Researcher: The target is sporulation protein YabP from Lachnospiraceae: MAEDFKKRGISHNISIENRNKIMITGVTDVLSFDEEGVIANTEMGILIIKGSDMHVGKLNVDDGSLSIEGEVFSLEYTDSDSSQRSRNSFLGRIFR

The starting nanobody, numbered sequentially, is: DVQLVESGGGLVQPGGSLRLSCAASGRTFSIGLTGWFRQAPGKAREFVVAINRSGSTLDAVSLEGRFTISRDNAKNTVYLQINSLRPEDTAVYYCASAPPGRLIAISDSDDWDYWGQGTLVTVSS

Folding the sequences together gives this model.
Amino acid sequence: MAEDFKKRGISHNISIENRNKIMITGVTDVLSFDEEGVIANTEMGILIIKGSDMHVGKLNVDDGSLSIEGEVFSLEYTDSDSSQRSRNSFLGRIFR
Amino acid sequence: DVQLVESGGGLVQPGGSLRLSCAASGRTFSIGLTGWFRQAPGKAREFVVAINRSGSTLDAVSLEGRFTISRDNAKNTVYLQINSLRPEDTAVYYCASAPPGRLIAISDSDDWDYWGQGTLVTVSS
Repeated sequence: MAEDFKKRGISHNISIENRNKIMITGVTDVLSFDEEGVIANTEMGILIIKGSDMHVGKLNVDDGSLSIEGEVFSLEYTDSDSSQRSRNSFLGRIFR
Repeated sequence: DVQLVESGGGLVQPGGSLRLSCAASGRTFSIGLTGWFRQAPGKAREFVVAINRSGSTLDAVSLEGRFTISRDNAKNTVYLQINSLRPEDTAVYYCASAPPGRLIAISDSDDWDYWGQGTLVTVSS
């Protein structure tokens, strides 16, 4: 019988301080970033963060952490398929 | 239709500094994101840092701020300044780019469209 040797999982959490500092865990990658927003792939789906003067600090792909600074307007999850083709189609729907 | 050429690699002592260049030519208006990856002997290619069209950056946290990306638009050139070099920084450094408006998994080397040939950085012990 197979033993469960799963790597220690990283739960997905978001901490927002003063609407200008965001720490996120459970991030698998960043899909897009600019000063108006960040799109991240997370264990719980695609996370869209909109704001102003946004800049991504650091991505740790080994522990799944991401830091962002900037004025935060909104955070939104979507359950869209994370494949490359679906991500590109999704971007077109979101940003029209 | 985009060519990327890295330069600036070489042999350096621990604690030293090095600046790598990535010169782009061809259809350079098709570049939306430029990044650096590195590949140490026997290891997978790993993400280092990226810069988008507006100058925003994304860093790999393991590099502790020792790596700085910058861009000179007049020369279609992106730079990687590497400070406080350590023997574990020994690797071939690759420049990559992706077109504007595309979502890619930024740390996944398979998602990037264009690649340079690489430049070797060796840090002696």

Modeller: Every structure and effect on binding here comes from computation rather than experiment.

Researcher: With histidine in place of the binder's Ser107 and phenylalanine in place of Asp111, is predicted binding more or less avid?

Modeller: Less avid. His107 keeps a side-chain hydrogen bond to the target's Asp29 but loses the backbone one, and Phe111 forfeits a salt bridge with target Arg87. The pose shifts, breaking backbone bonds to target Leu59. The start remains the parent sequence.

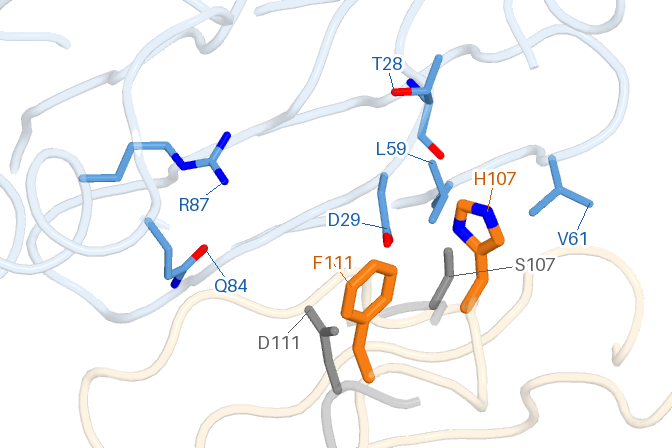
His107 and Phe111 near target Asp29 and Arg87, with old side chains gray, new ones orange and target residues blue. The close-ups each come from a single predicted structure, whose polar contacts are dashed; the text counts only contacts that most of the models share.

Researcher: Any predicted benefit from valine in place of Ala50 and threonine in place of Gly101?

Modeller: No benefit, no harm. Val50 in CDR2 reaches the target's Phe33, but the binder's Leu33 loses that ring, so the changes may cancel. Thr101 finds no steady partner. Neither swap is kept.

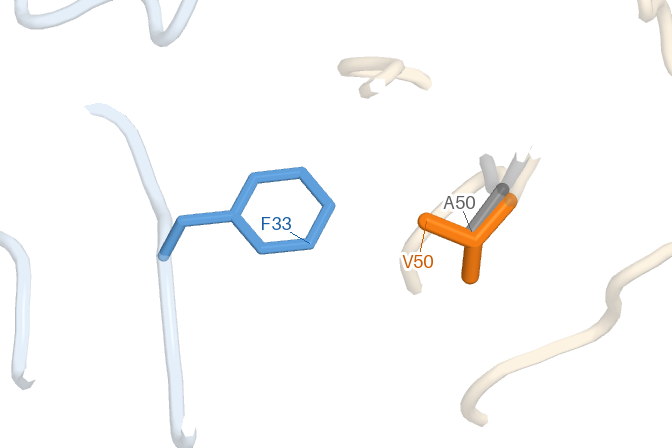
Valine in place of Ala50, beside target Phe33.

Researcher: Do phenylalanine in place of Asn52 and arginine in place of Ser107 compromise modelled binding?

Modeller: Yes, severely, and no reliable pose emerges. The original residues hydrogen-bond to the target's Phe33 backbone and Asp29, respectively. Larger replacements may not fit, though either swap could be responsible.

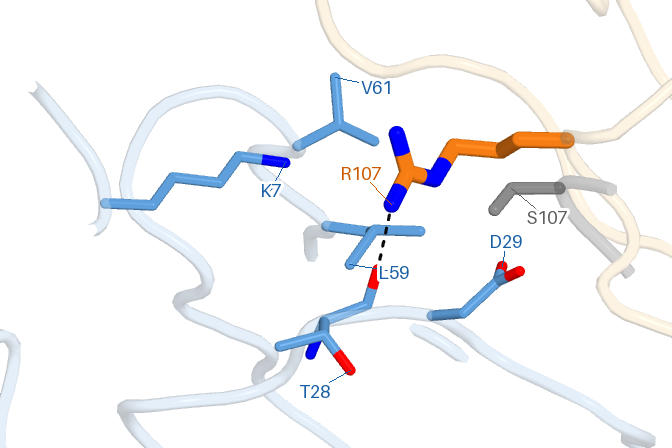
Arginine in place of Ser107, near target Asp29 and Leu59.

Researcher: Is the candidate with valine in place of Leu103 and tyrosine in place of Ser107 expected to bind more or less avidly?

Modeller: Less avidly. In CDR3, the shorter Val103 loses the target's Ser32, Ile39 and Gln84. Tyr107 gains packing but gives up the side-chain hydrogen bond to target Asp29, which may matter more.

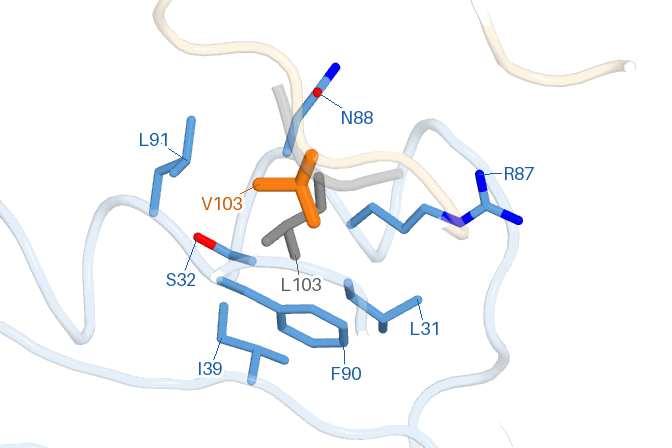
Valine in place of Leu103, among target Leu31, Ile39 and Leu91.

Researcher: Does arginine in place of Pro100, with threonine in place of Ser107, bring any benefit?

Modeller: Yes, a predicted benefit, and this becomes the parent sequence. Threonine retains a hydroxyl and serine's hydrogen bonds to target Asp29, while adding packing against the target's Asp29 and Val61. Position 100 has no steady contact before or after, but its contribution cannot be excluded.

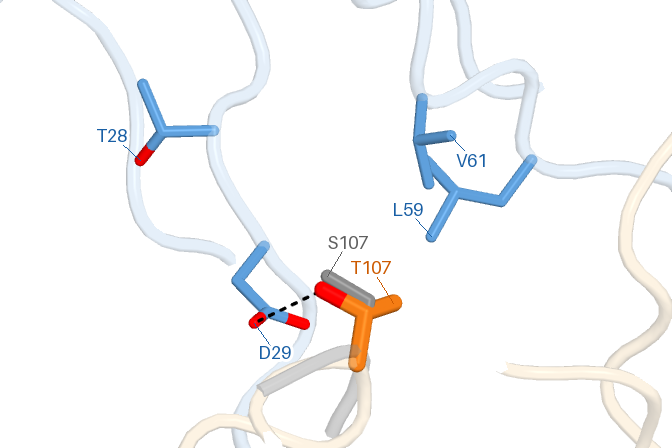
Threonine in place of Ser107, near target Asp29 and Val61.

Researcher: Is binding compromised by isoleucine in place of Leu103 and valine in place of Ala105?

Modeller: Yes, the predicted loss is large. Ile103 loses target Ser32 and a backbone bond to target Arg87, while Val105 trades target Asp29 for Leu31. Both newcomers branch next to the backbone, which might constrain CDR3 awkwardly.

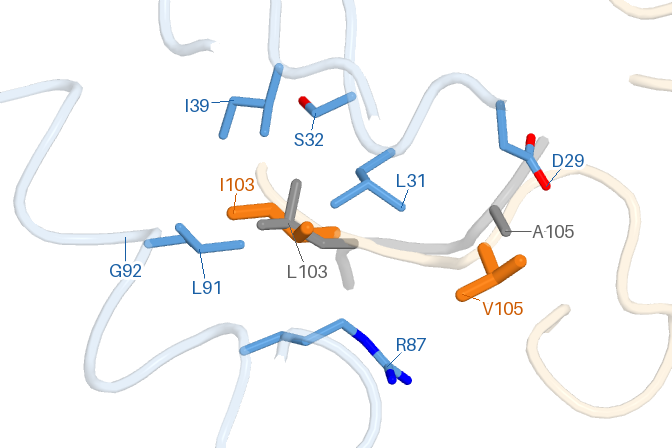
Ile103 and Val105 with target Asp29, Leu31 and Leu91.

Researcher: With only proline in place of Ala105, does the candidate bind more or less avidly?

Modeller: About equally, by prediction. Pro105 keeps target Asp29 and adds Leu31, but the binder's Leu103 loses its hold on target Leu31, Ser32 and Arg87. That looks like an even exchange, and the parent sequence stands.

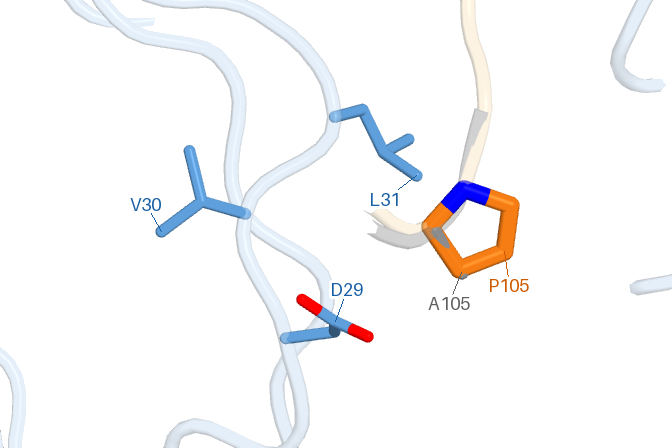
Proline in place of Ala105, beside target Asp29 and Leu31.

Researcher: Is anything gained from leucine in place of Thr57 and phenylalanine in place of Leu103?

Modeller: Yes, predicted binding improves, and both carry forward. Phe103 leaves target Leu31 but keeps Ser32 and Leu91 and reaches Ile39, Asn88 and Gly92. A broad ring plausibly suits this partly hydrophobic patch between strand and helix. Leu57, like threonine, only brushes the target, though the swaps aren't tested separately.

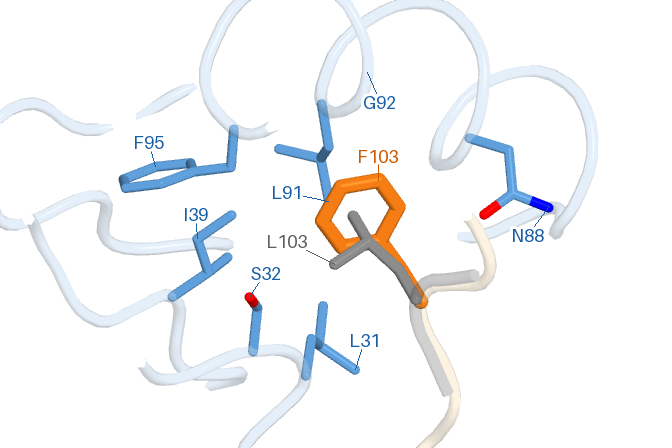
Phenylalanine in place of Leu103, among target Ile39, Asn88 and Leu91.

Researcher: Do valine in place of Ala50 and isoleucine in place of Ala105 hurt binding?

Modeller: Yes, badly in the prediction, which yields no trustworthy pose. Val50 is tolerated in an earlier candidate, so suspicion falls on Ile105, beside target Asp29. Like valine, it branches near the backbone, although that explanation remains an inference.

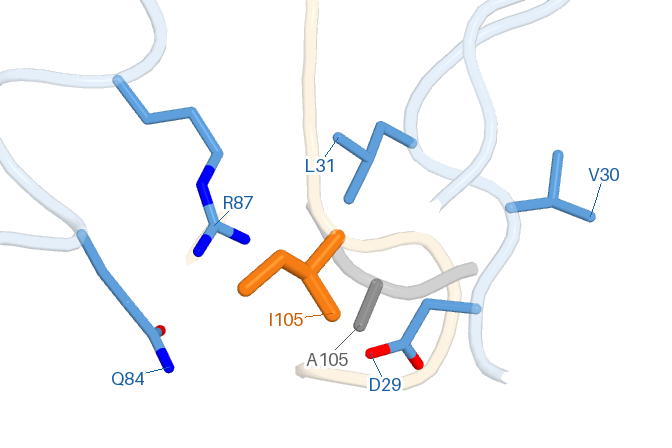
Isoleucine in place of Ala105, near target Asp29 and Leu31.

Researcher: Does isoleucine in place of the binder's Asp59 make binding more or less avid?

Modeller: More avid, as modelled, giving a new parent sequence. In the outgoing parent, aspartate only grazes the target's strand. Ile59 pairs backbone to backbone with target Gly57 and Leu59 and rests against Lys58, while binder Leu57 gains target Val56. Isoleucine favors extended structure, which probably helps CDR2 lie along that strand.

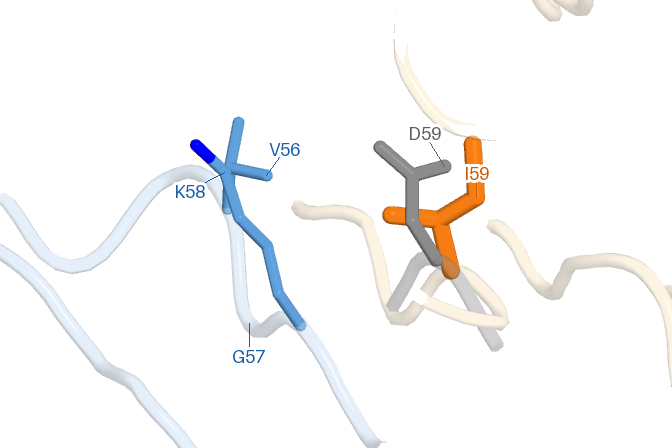
Isoleucine in place of Asp59, alongside target Gly57 and Lys58.

Researcher: Would aspartate in place of the binder's Leu33 offer any advantage?

Modeller: Neither advantage nor harm is predicted, so leucine stays. This CDR1 position touches the target's Phe33 either way, although binder Ser56 loses that contact. A hydrophobic side chain seems unnecessary here.

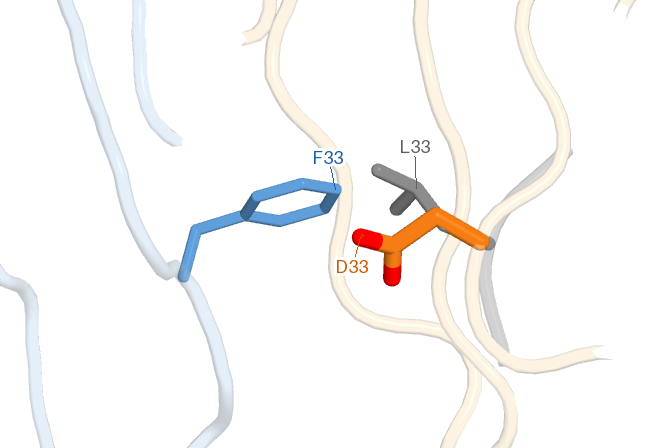
Aspartate in place of Leu33, next to target Phe33.

Researcher: Do methionine in place of Leu57 and asparagine in place of Ile59 weaken predicted binding?

Modeller: Yes. Both positions now merely skim the target, losing their backbone bonds to its His55, Gly57 and Leu59. The salt bridge from framework Glu64 to target Lys58 also goes. Asparagine, like aspartate, may support strand pairing poorly, but methionine could share the blame.

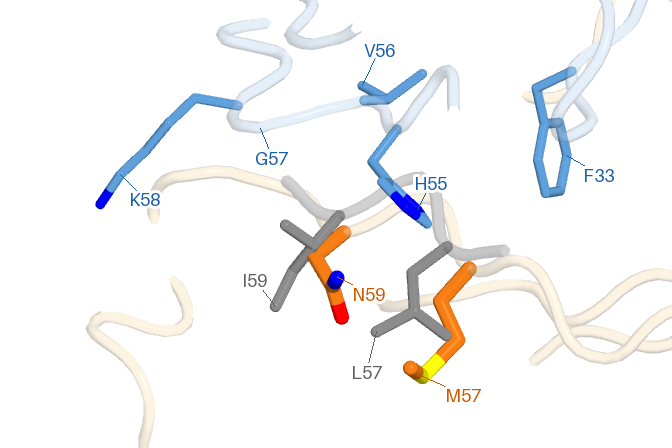
Met57 and Asn59 along target His55, Gly57 and Lys58.

Researcher: With tryptophan in place of Ala50 and histidine in place of Ser56, should we expect more or less avid binding?

Modeller: Far less avid, with no dependable pose predicted. In the parent sequence, both small residues touch target Phe33, and Ser56 hydrogen-bonds to the backbone of target Glu35 and Met54. There may be no room for rings.

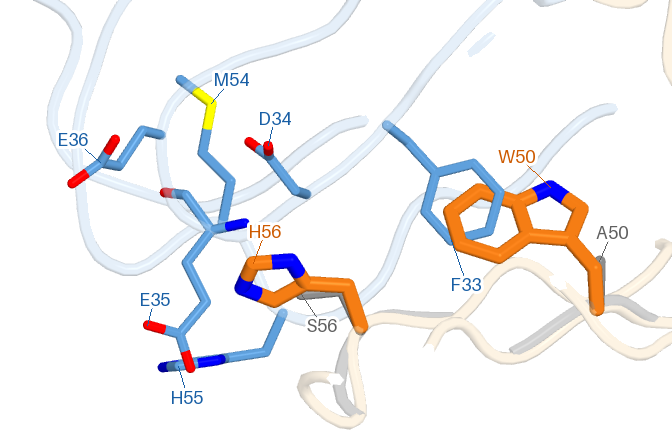
Trp50 and His56 near target Phe33, Glu35 and Met54, with the variant laid onto the earlier design's pose.

Researcher: Any benefit from tryptophan in place of Leu57 and glutamate in place of Thr107?

Modeller: None. They are a major predicted liability. Glu107 loses the hydrogen bonds to target Asp29, whose negative charge may repel it. Trp57 keeps its backbone bond to target Gly57 but not His55, and binder Ser56 lets go of target Glu35.

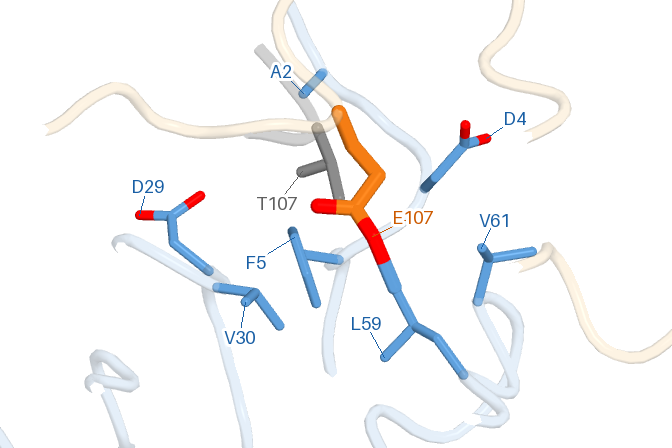
Glutamate in place of Thr107, near target Asp29 and Leu59.

Researcher: Does tyrosine in place of the binder's Leu58 compromise binding?

Modeller: Yes, greatly, according to the model. Leucine nestles among the target's Val30, Phe33, Gly57 and Leu59. Tyrosine retains only Val30 and Leu59, and the binder adopts a different pose. The hydrophobic site is probably too tight for a larger, hydroxyl-tipped ring.

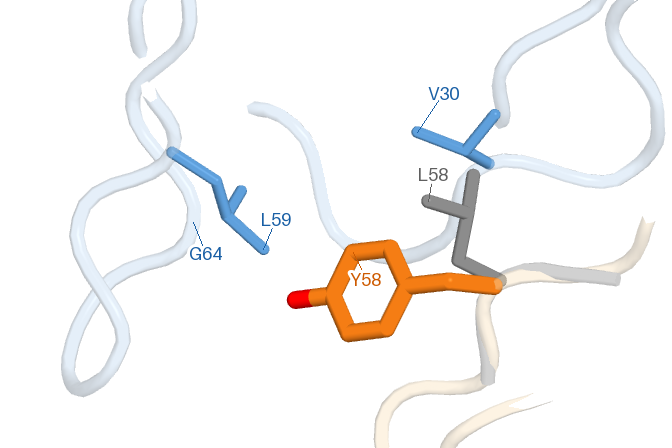
Tyrosine in place of Leu58 near target Val30 and Leu59, with the old binder laid onto the new pose.

Researcher: Do serine in place of Asn52 and leucine in place of Ile106 give more or less avid binding?

Modeller: Less avid, the prediction says. Leu106 preserves isoleucine's contacts and adds target Leu31. Ser52, being shorter, misses the hydrogen bond to the target's Phe33 backbone. That is the likelier cost, despite a new bond from binder Ser54 to target Glu35.

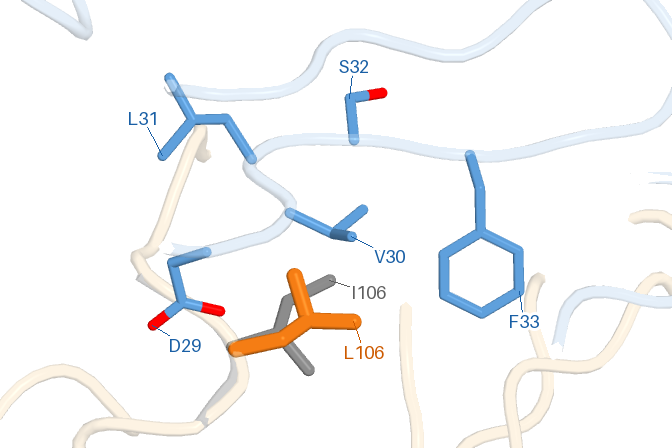
Leucine in place of Ile106, near target Val30, Leu31 and Phe33.

Researcher: Does histidine in place of Ala105 help?

Modeller: It neither helps nor harms predicted binding, and alanine stays. His105 adds packing on target Leu31 and a hydrogen bond to target Asn41, perhaps offset by the lost salt bridge between binder Asp111 and target Arg87. Bulk alone seems tolerable here.

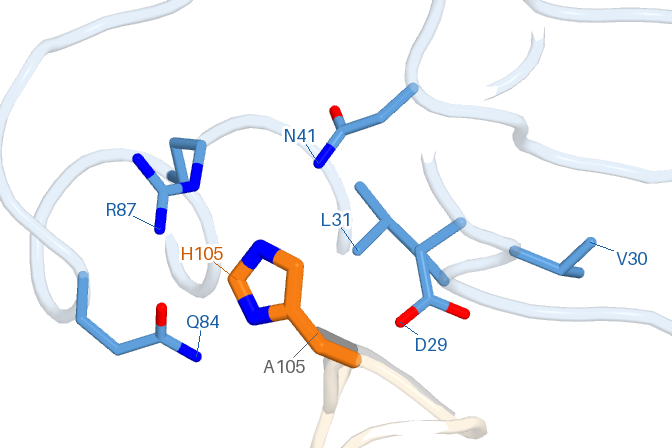
Histidine in place of Ala105, near target Leu31 and Asn41.

Researcher: Is binding impaired by lysine in place of Ser56 and methionine in place of Phe103?

Modeller: Yes, it is computed to weaken. Lys56 loses serine's hydrogen bonds to target Glu35 and Met54, and neighboring Leu57 loosens. Met103 keeps target Ile39 and Leu91 but exchanges Ser32 and Asn88 for Leu31 and Arg87. Either swap could contribute.

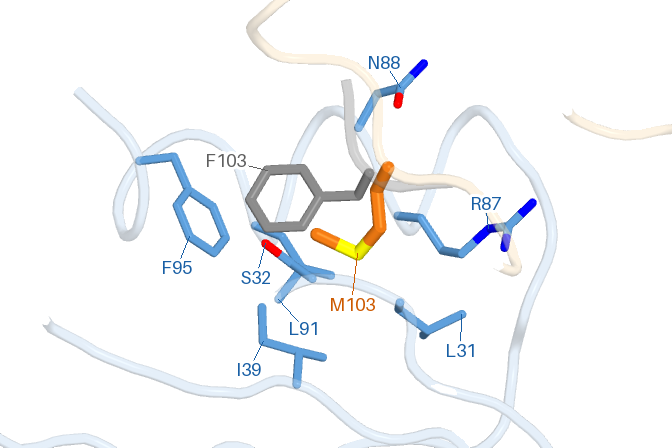
Methionine in place of Phe103, among target Leu31, Ile39 and Leu91.

Researcher: Which design comes out best overall?

Modeller: The parent sequence carrying Leu57, Ile59, Arg100, Phe103 and Thr107. It has a confidently modelled interface and far better predicted binding than the start: DVQLVESGGGLVQPGGSLRLSCAASGRTFSIGLTGWFRQAPGKAREFVVAINRSGSLLIAVSLEGRFTISRDNAKNTVYLQINSLRPEDTAVYYCASAPRGRFIAITDSDDWDYWGQGTLVTVSS

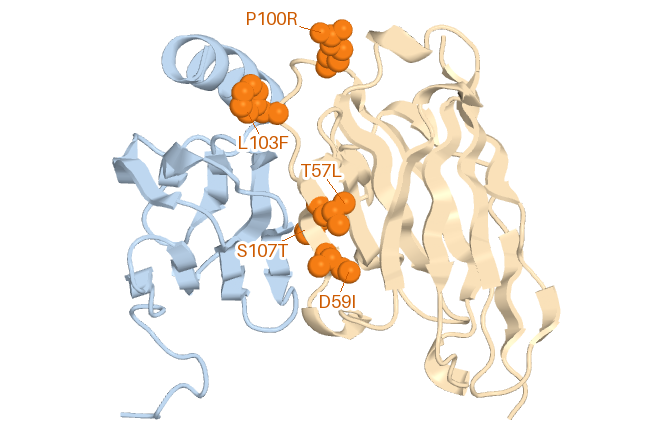
The whole final complex, target pale blue and binder pale orange, with side chains that differ from the start as orange spheres.

Researcher: What does this target want from a binder?

Modeller: The predictions favor backbone pairing along its strands. Binder Leu57, Ile59 and Val61 follow the target from His55 to Leu59, with isoleucine preferred over aspartate at position 59, while binder Ile106 pairs with target Val30. Leu58 supplies a compact hydrophobic side chain between target Val30 and Phe33, and Phe103 offers a ring to target Ile39 and Leu91.

Small polar binder residues suit the hydrogen-bonding sites: Asn52 at target Phe33, Ser56 at Glu35 and Met54, and Thr107 at Asp29. Binder Glu64 and Asp111 complement target Lys58 and Arg87.

On the binder, the predictions argue against tyrosine at 58 and, less certainly because those swaps come in pairs, against long or bulky residues at 56 and 107, tryptophan at 50, replacing Asn52, and valine or isoleucine at 103 and 105.